# Shaping a small binder for hydrogenase 3 maturation protease

The starting design is a 64-residue minibinder that lays its third helix against an archaeal hydrogenase 3 maturation protease.

Target: MKLNLPTLEEVDRITVVGVGNDLRGDDAAGVKVVRNLKEELNSHKLLIIDAGPAPENFISKIRDFNPTHVILIDAVDFGEEPGKIAHVNPEDIVGQATSTHRLPLSILMNYLRERTGAEVILIGIQSAQVKMGSEMTAQVEEGVRELVGFLTRKFGSL

Starting design: MEDEQIKKAEEIVRSRNDNPELLKKFLEYIKGRDLNPEEIHTAYFELLEKLQDEGKEGLFIEEQ

This is the structural model for those sequences.
Amino acid sequence: MKLNLPTLEEVDRITVVGVGNDLRGDDAAGVKVVRNLKEELNSHKLLIIDAGPAPENFISKIRDFNPTHVILIDAVDFGEEPGKIAHVNPEDIVGQATSTHRLPLSILMNYLRERTGAEVILIGIQSAQVKMGSEMTAQVEEGVRELVGFLTRKFGSL
Amino acid sequence: MEDEQIKKAEEIVRSRNDNPELLKKFLEYIKGRDLNPEEIHTAYFELLEKLQDEGKEGLFIEEQ
Repeated sequence: MKLNLPTLEEVDRITVVGVGNDLRGDDAAGVKVVRNLKEELNSHKLLIIDAGPAPENFISKIRDFNPTHVILIDAVDFGEEPGKIAHVNPEDIVGQATSTHRLPLSILMNYLRERTGAEVILIGIQSAQVKMGSEMTAQVEEGVRELVGFLTRKFGSL
Repeated sequence: MEDEQIKKAEEIVRSRNDNPELLKKFLEYIKGRDLNPEEIHTAYFELLEKLQDEGKEGLFIEEQ
């Protein structure tokens, strides 16, 4: 896993937003990450949001937290092996036909940047199967565990 | 020109919520403004933010 997150400073305030749909296989990955993080982390400098498929419903909550960083976590197709974790440019996401709610992540991310002044990034987990009623694939489950471990260690000192 | 904005607004609301009351408020919010498609979507987020500040009655329908 090759994630280059900013070095945390004492003044940093982090919002982590899990995006996804529990009923659509690998599309649950972002939501599963944040649900696990909530069990492991508790800090007044950290806001963890289970946004489900609709992160736009949490704009005022994110703004009122006054974050320095907003991290969106979503299962996306960016042309890698299933379960791969990366810092994703929304422009690199392969077609919307394989994703339920990535339209319009770039516009939402820009909106959040303007409203908060925060650095806003997307961490993607490469999806393989998003059909309704399917279960998360083993590769994506491993990716979820990897990312939870990484973020728990990264944010454990907040 | 106004018809194009109405069509785009309908697309946005239908894809996210399909709530007629939200669509009415959105059309009122963008009325008389000359917006491109990206600006229309930004205005949708502006409206949602305002509604979140005002409370949650009837306009934030949870996904079924």

The binder's Phe45 sits among mostly hydrophobic target residues, while its Glu49 and Asp53 face positive charges. From helix 1, the binder's Arg16 reaches the target's Glu56.

All structures and outcomes here are model predictions, and experiments might disagree. Each design adds substitutions to the binder that is best so far, and they are carried forward only if they improve on it.

## 1. Positions 38 and 49

Problem: Glu38 rests on the target's Ile107. Glu49 forms salt bridges with the target's Arg63 and Arg115 and a hydrogen bond with Tyr111. Is Glu38Asn + Glu49Asn predicted to bind worse than the starting design?

Solution: Yes, far worse. Asn38 keeps its contact. Asn49 hydrogen-bonds to the target's Ser60 and Arg63, but a neutral amide cannot form salt bridges, which probably explains the loss.

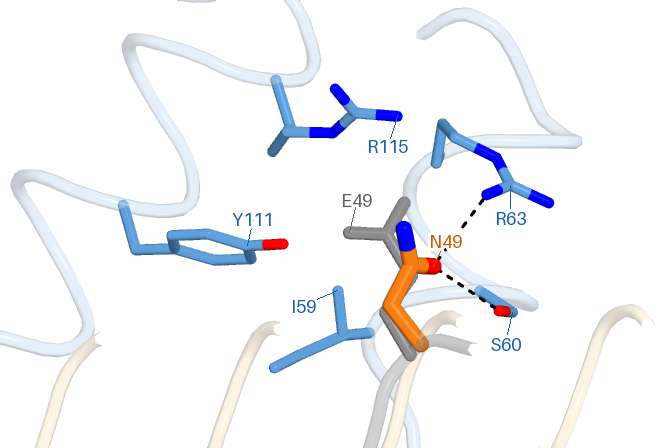
Glu49Asn near the target's Arg63, Tyr111 and Arg115, with the old side chain gray, the new one orange and target residues blue. These views use one predicted model apiece and draw its polar contacts as dashes; the description keeps to bonds found in a majority of the models.

## 2. Positions 38 and 49

Problem: With the same glutamates facing the target's Ile107 and arginine pair, would Glu38Met + Glu49Asp be a predicted gain or loss?

Solution: A loss, though a smaller one. Met38 packs on Ile107, and Asp49 keeps both salt bridges and the hydrogen bond. Its shorter reach may suit them less well, although Met38 could share the blame.

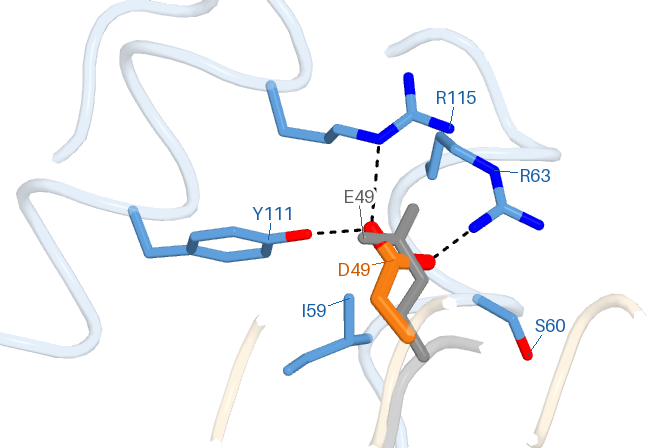
Glu49Asp near the target's Arg63, Tyr111 and Arg115.

## 3. Positions 38 and 63

Problem: Glu38 touches the target's Ile107, while the binder's Glu63 sits in a loop without a steady partner. What happens to predicted binding with Glu38Ser + Glu63Asp?

Solution: It is roughly unchanged. Ser38 only grazes Ile107 and Asp63 stays free, suggesting that the Ile107 contact from position 38 matters little.

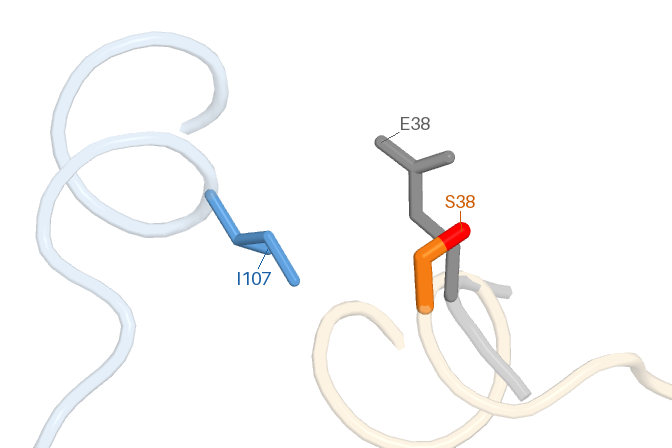
Glu38Ser beside the target's Ile107.

## 4. Positions 45 and 48

Problem: Phe45 nestles among the target's Glu56, Ile59, Ile107, Leu108 and Tyr111, and Leu48 leans on Glu56. Is Phe45Leu + Leu48Phe expected to bind worse than the best design so far?

Solution: Yes, much worse. Leu45 keeps the hydrophobic neighbors and adds the target's Leu103, but loses Glu56, which Phe48 merely brushes. Moving the ring probably spoils the fit, though either substitution could be responsible.

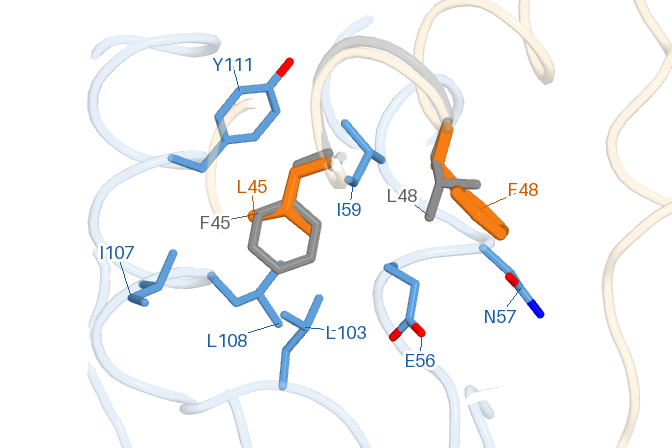
Phe45Leu + Leu48Phe near the target's Glu56, Ile59, Ile107 and Tyr111.

## 5. Positions 46 and 63

Problem: Glu46 lies against the target's Tyr111, and Glu63 has no lasting contact. Would Glu46Gln + Glu63Asp be a gain or a loss in modelled binding?

Solution: Neither one. The similarly shaped Gln46 still packs on Tyr111, so the charge seems dispensable here. Asp63 remains unpaired.

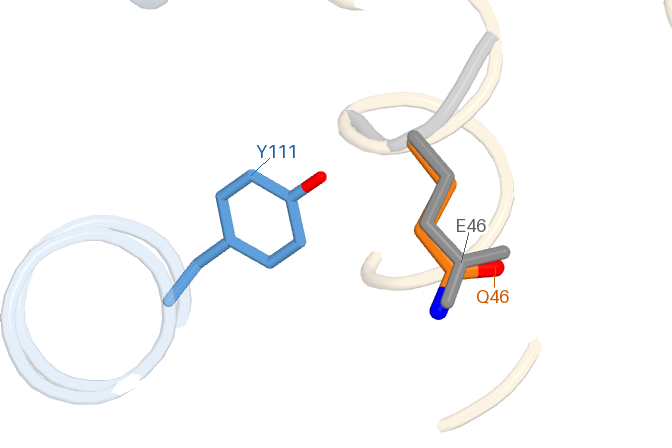
Glu46Gln beside the target's Tyr111.

## 6. Positions 42 and 45

Problem: Thr42 touches the target's Tyr111, and Phe45 fills the neighboring hydrophobic patch. What happens to computed binding if we choose Thr42Asp + Phe45Pro?

Solution: It gets much weaker. Asp42 loses its contact, and Pro45 reaches only the target's Ile107 and Tyr111. Proline probably leaves the patch underfilled and, lacking a backbone NH, strains the helix.

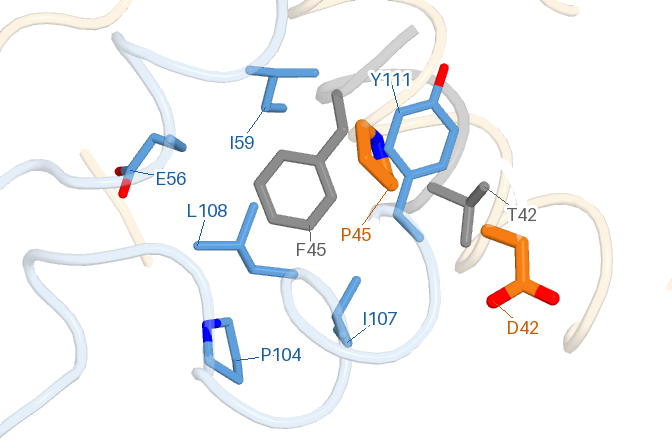
Thr42Asp + Phe45Pro near the target's Ile59, Ile107 and Tyr111.

## 7. Positions 46 and 63

Problem: Glu46 meets the target's Tyr111, while Glu63 lies free. Is Glu46Leu + Glu63Lys predicted to bind worse than the best design so far?

Solution: Yes, it is worse. Leu46 still packs on Tyr111 and Lys63 finds no partner, so the contacts do not explain the decline.

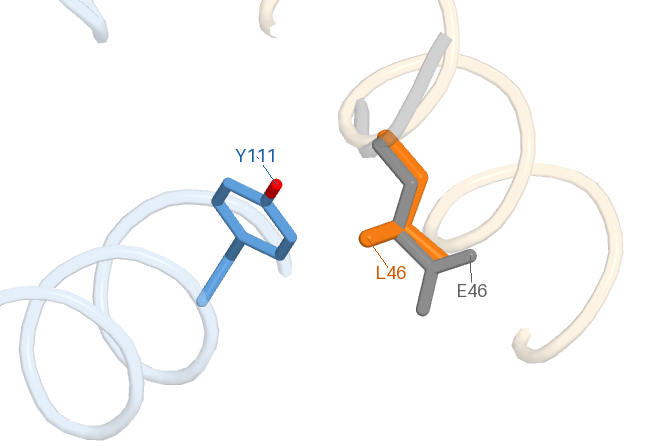
Glu46Leu beside the target's Tyr111.

## 8. Positions 45 and 46

Problem: Phe45 covers the target's hydrophobic patch, and Glu46 adjoins its Tyr111. Would Phe45Asp + Glu46Val be an expected gain or loss?

Solution: A large loss, and the binder has no reliably predicted placement. A likely cause is the cost of burying aspartate's charge among nonpolar side chains.

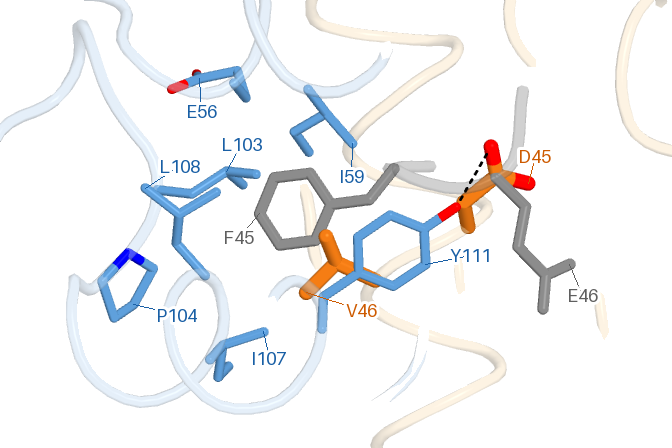
Phe45Asp + Glu46Val with the target's Ile59, Ile107, Leu108 and Tyr111.

## 9. Positions 38 and 49

Problem: Glu38 contacts the target's Ile107, and Glu49 bridges its Arg63 and Arg115. How does predicted binding respond to Glu38Gln + Glu49Pro?

Solution: It weakens sharply. Gln38 keeps its contact, but Pro49 touches only the target's Ile59 and Ser60, and the binder's Gln52 loses two hydrogen bonds to the target backbone. Lost charge and a distorted helix may both contribute.

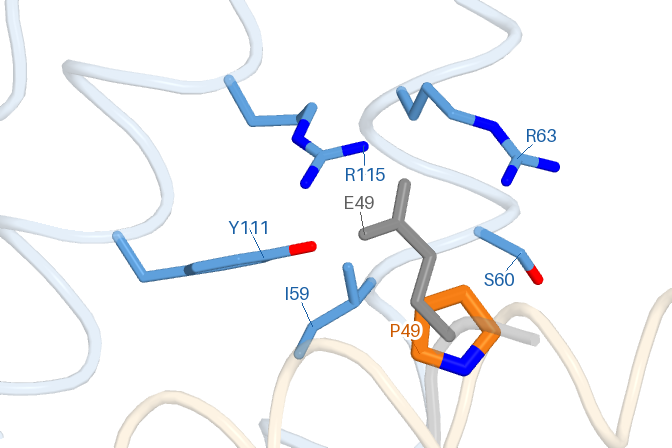
Glu49Pro near the target's Ile59, Ser60, Arg63 and Arg115.

## 10. Positions 41 and 53

Problem: His41 sits on the target's Pro104 and Ile107, and Asp53 pairs with its Arg63. Is His41Tyr + Asp53Glu computed to bind worse than the best design so far?

Solution: No, it is about equivalent. Tyr41 covers the same residues and Glu53 keeps the salt bridge, so a ring and an acid apparently still do the same jobs.

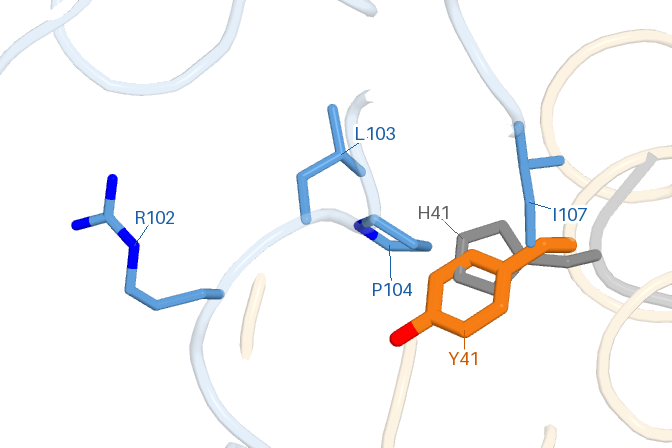
His41Tyr beside the target's Pro104 and Ile107.

## 11. Positions 42 and 45

Problem: Thr42 and Phe45 both touch the target's Tyr111, with Phe45 extending across the patch. Would Thr42Val + Phe45Tyr be a predicted gain or loss?

Solution: Neither. Val42 keeps Tyr111, while Tyr45 retains every phenylalanine contact and adds the target's Leu103. Both preserve the original shapes, which probably preserves the fit.

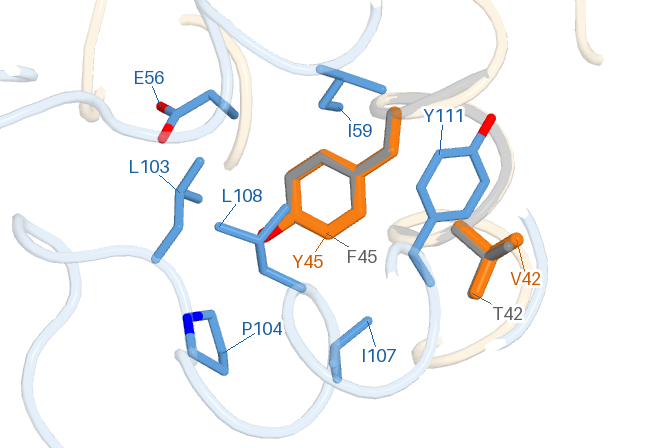
Thr42Val + Phe45Tyr near the target's Leu103, Ile107 and Tyr111.

## 12. Positions 52 and 63

Problem: Gln52 hydrogen-bonds to the target's Ser60 side chain and the backbone of its Glu56, Asn57, Ile59 and Ser60. Glu63 is unengaged. What happens to modelled binding with Gln52Met + Glu63Gln?

Solution: Very little. Met52 trades those hydrogen bonds for packing on Asn57 and Ser60, and Gln63 stays free. Covering this surface seems to serve as well as bonding to it.

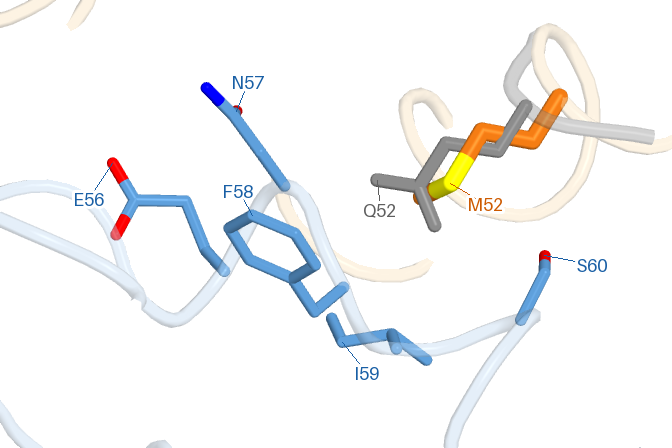
Gln52Met beside the target's Asn57 and Ser60.

## 13. Positions 16 and 49

Problem: Arg16 pairs with the target's Glu56 and hydrogen-bonds to its Pro53 backbone, while Glu49 faces two target arginines. Is Arg16Lys + Glu49Arg expected to bind worse than the best design so far?

Solution: Yes, far worse, with no dependable bound arrangement. Arg49 would presumably repel those arginines. The effect of Lys16 cannot be separated out.

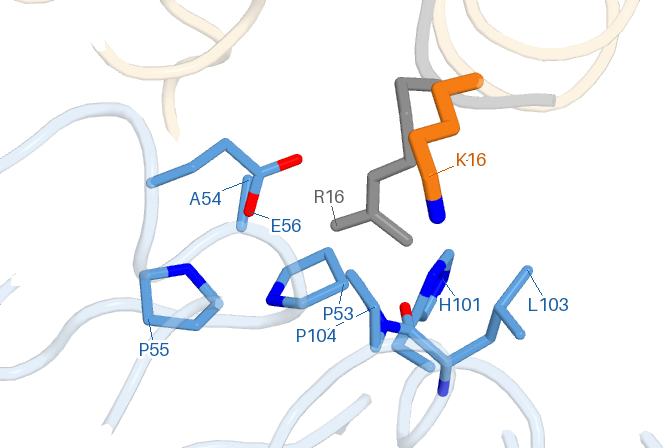
Arg16Lys, laid onto the earlier design's pose, near the target's Pro53 and Glu56.

## 14. Positions 45 and 52

Problem: Phe45 occupies the target's hydrophobic patch, and Gln52 bonds along its backbone. Would Phe45Tyr + Gln52Gly be a gain or a loss for computed binding?

Solution: A large loss. Tyr45 packs as in design 11, but Gly52 scarcely reaches the target's Ser60. Glycine is the likely cause, since it offers no side chain and favors helices poorly.

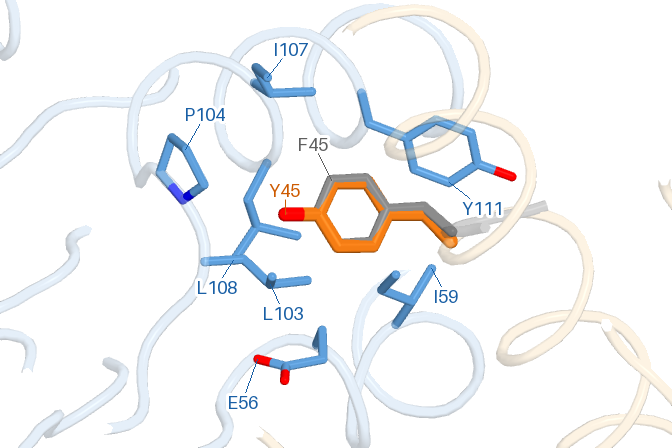
Phe45Tyr among the target's Ile59, Leu103, Ile107 and Tyr111.

## 15. Positions 45 and 46

Problem: Phe45 and Glu46 both press on the target's Tyr111. What happens to predicted binding with Phe45Tyr + Glu46Gln?

Solution: It stays about the same. Both new residues keep their predecessors' contacts, which further points to glycine as the trouble in design 14.

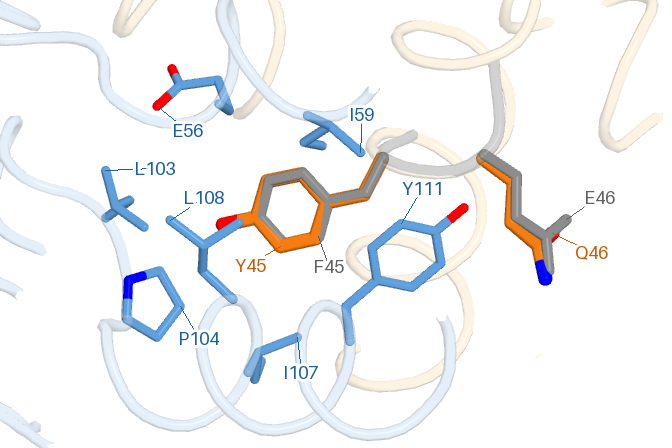
Phe45Tyr + Glu46Gln near the target's Ile59, Ile107 and Tyr111.

## 16. Positions 38 and 49

Problem: Glu38 borders the target's Ile107, and Glu49 binds its arginine pair and Tyr111. Is Glu38Asp + Glu49Leu predicted to bind worse than the best design so far?

Solution: Yes, it is worse. Asp38 keeps its contact. Leu49 packs on the target's Ile59, Ser60 and Arg115 but forms no salt bridges. That packing, and new contacts from the binder's Ile12 and Tyr44 to the target's Leu103, may soften the loss.

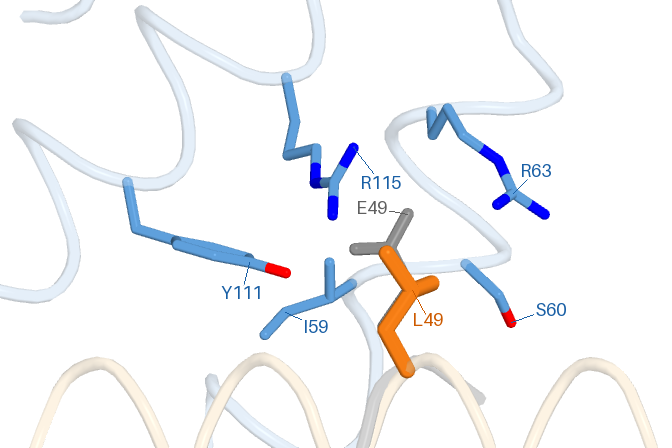
Glu49Leu near the target's Ile59, Ser60 and Arg115.

## 17. Positions 41 and 52

Problem: His41 rests on the target's Pro104 and Ile107, and Gln52 bonds around its Ser60. Would His41Phe + Gln52Tyr be an expected gain or loss?

Solution: A gain, and both substitutions are carried forward. Phe41 extends its packing to the target's Leu103, Tyr52 lies on Ser60, and the binder's Asn17 gains a hydrogen bond to the target's Asn57. Broader coverage by the rings may explain this, but neither can be credited alone.

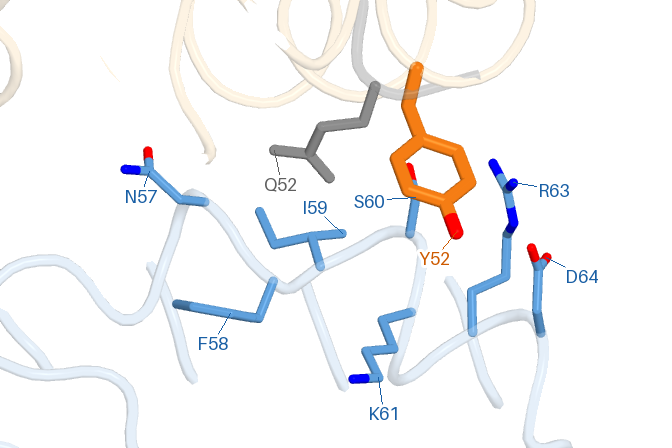
Gln52Tyr near the target's Asn57 and Ser60.

## 18. Positions 13 and 17

Problem: In design 17, now the best design so far, Val13 in helix 1 has no steady target contact, and loop residue Asn17 bonds to the target's Asn57. What happens to predicted binding if we add Val13Ile + Asn17Ile?

Solution: It improves, and both are kept. Neither isoleucine holds a target contact, yet the binder's Lys8 now hydrogen-bonds to the target's Ala97 backbone, Ile12 packs on Thr100, and Ser15 on His101. The effect looks indirect, perhaps through a repositioned helix 1.

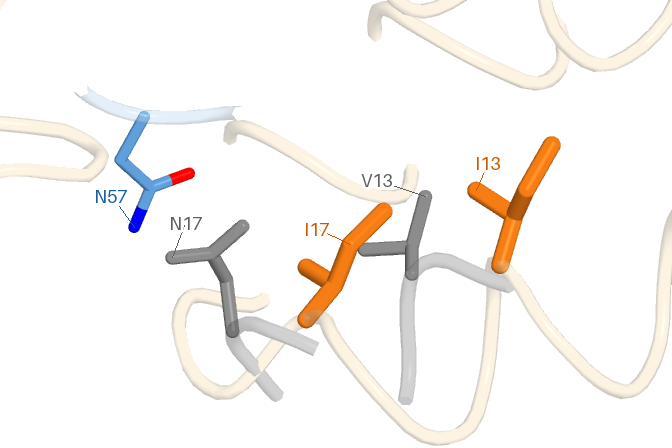
Val13Ile + Asn17Ile with the target's Asn57.

## What this target wants

The best design overall carries Val13Ile + Asn17Ile + His41Phe + Gln52Tyr. It is predicted to bind better than the start, with a confidently modelled interface.

Final design: MEDEQIKKAEEIIRSRIDNPELLKKFLEYIKGRDLNPEEIFTAYFELLEKLYDEGKEGLFIEEQ

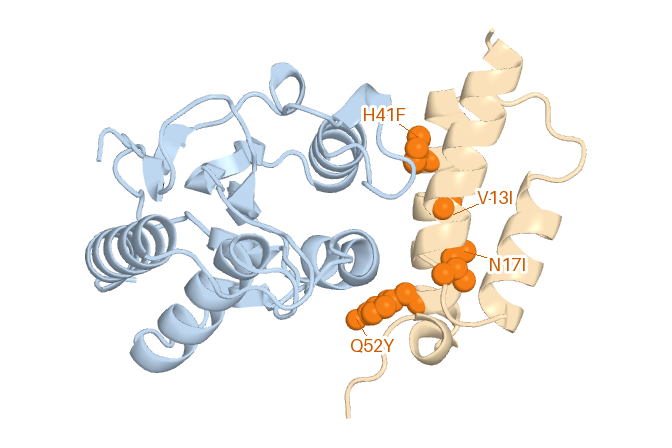
The final complex, with the target pale blue, the binder pale orange and the changed side chains as orange spheres.

The predictions favor an aromatic ring, phenylalanine or tyrosine, at binder position 45 against the target's Ile59, Ile107, Leu108 and Tyr111. They favor glutamate at 49, between the target's Arg63 and Arg115. Every design replacing that glutamate fares worse, although each also carries a second substitution.

Around this core, they favor a ring at 41 and a substantial side chain at 52, with phenylalanine and tyrosine the best pair tried. Either acid serves at 53. The binder's Arg16 keeps its salt bridge to the target's Glu56, and the isoleucine pair at 13 and 17 accompanies wider contact from helix 1. Positions 38, 42, 46 and 63 each accept some substitutions.

The predictions disfavor designs with proline or glycine in the contacting helix, aspartate in the hydrophobic patch, the ring moved from 45 to 48, or a positive charge facing the target's arginines.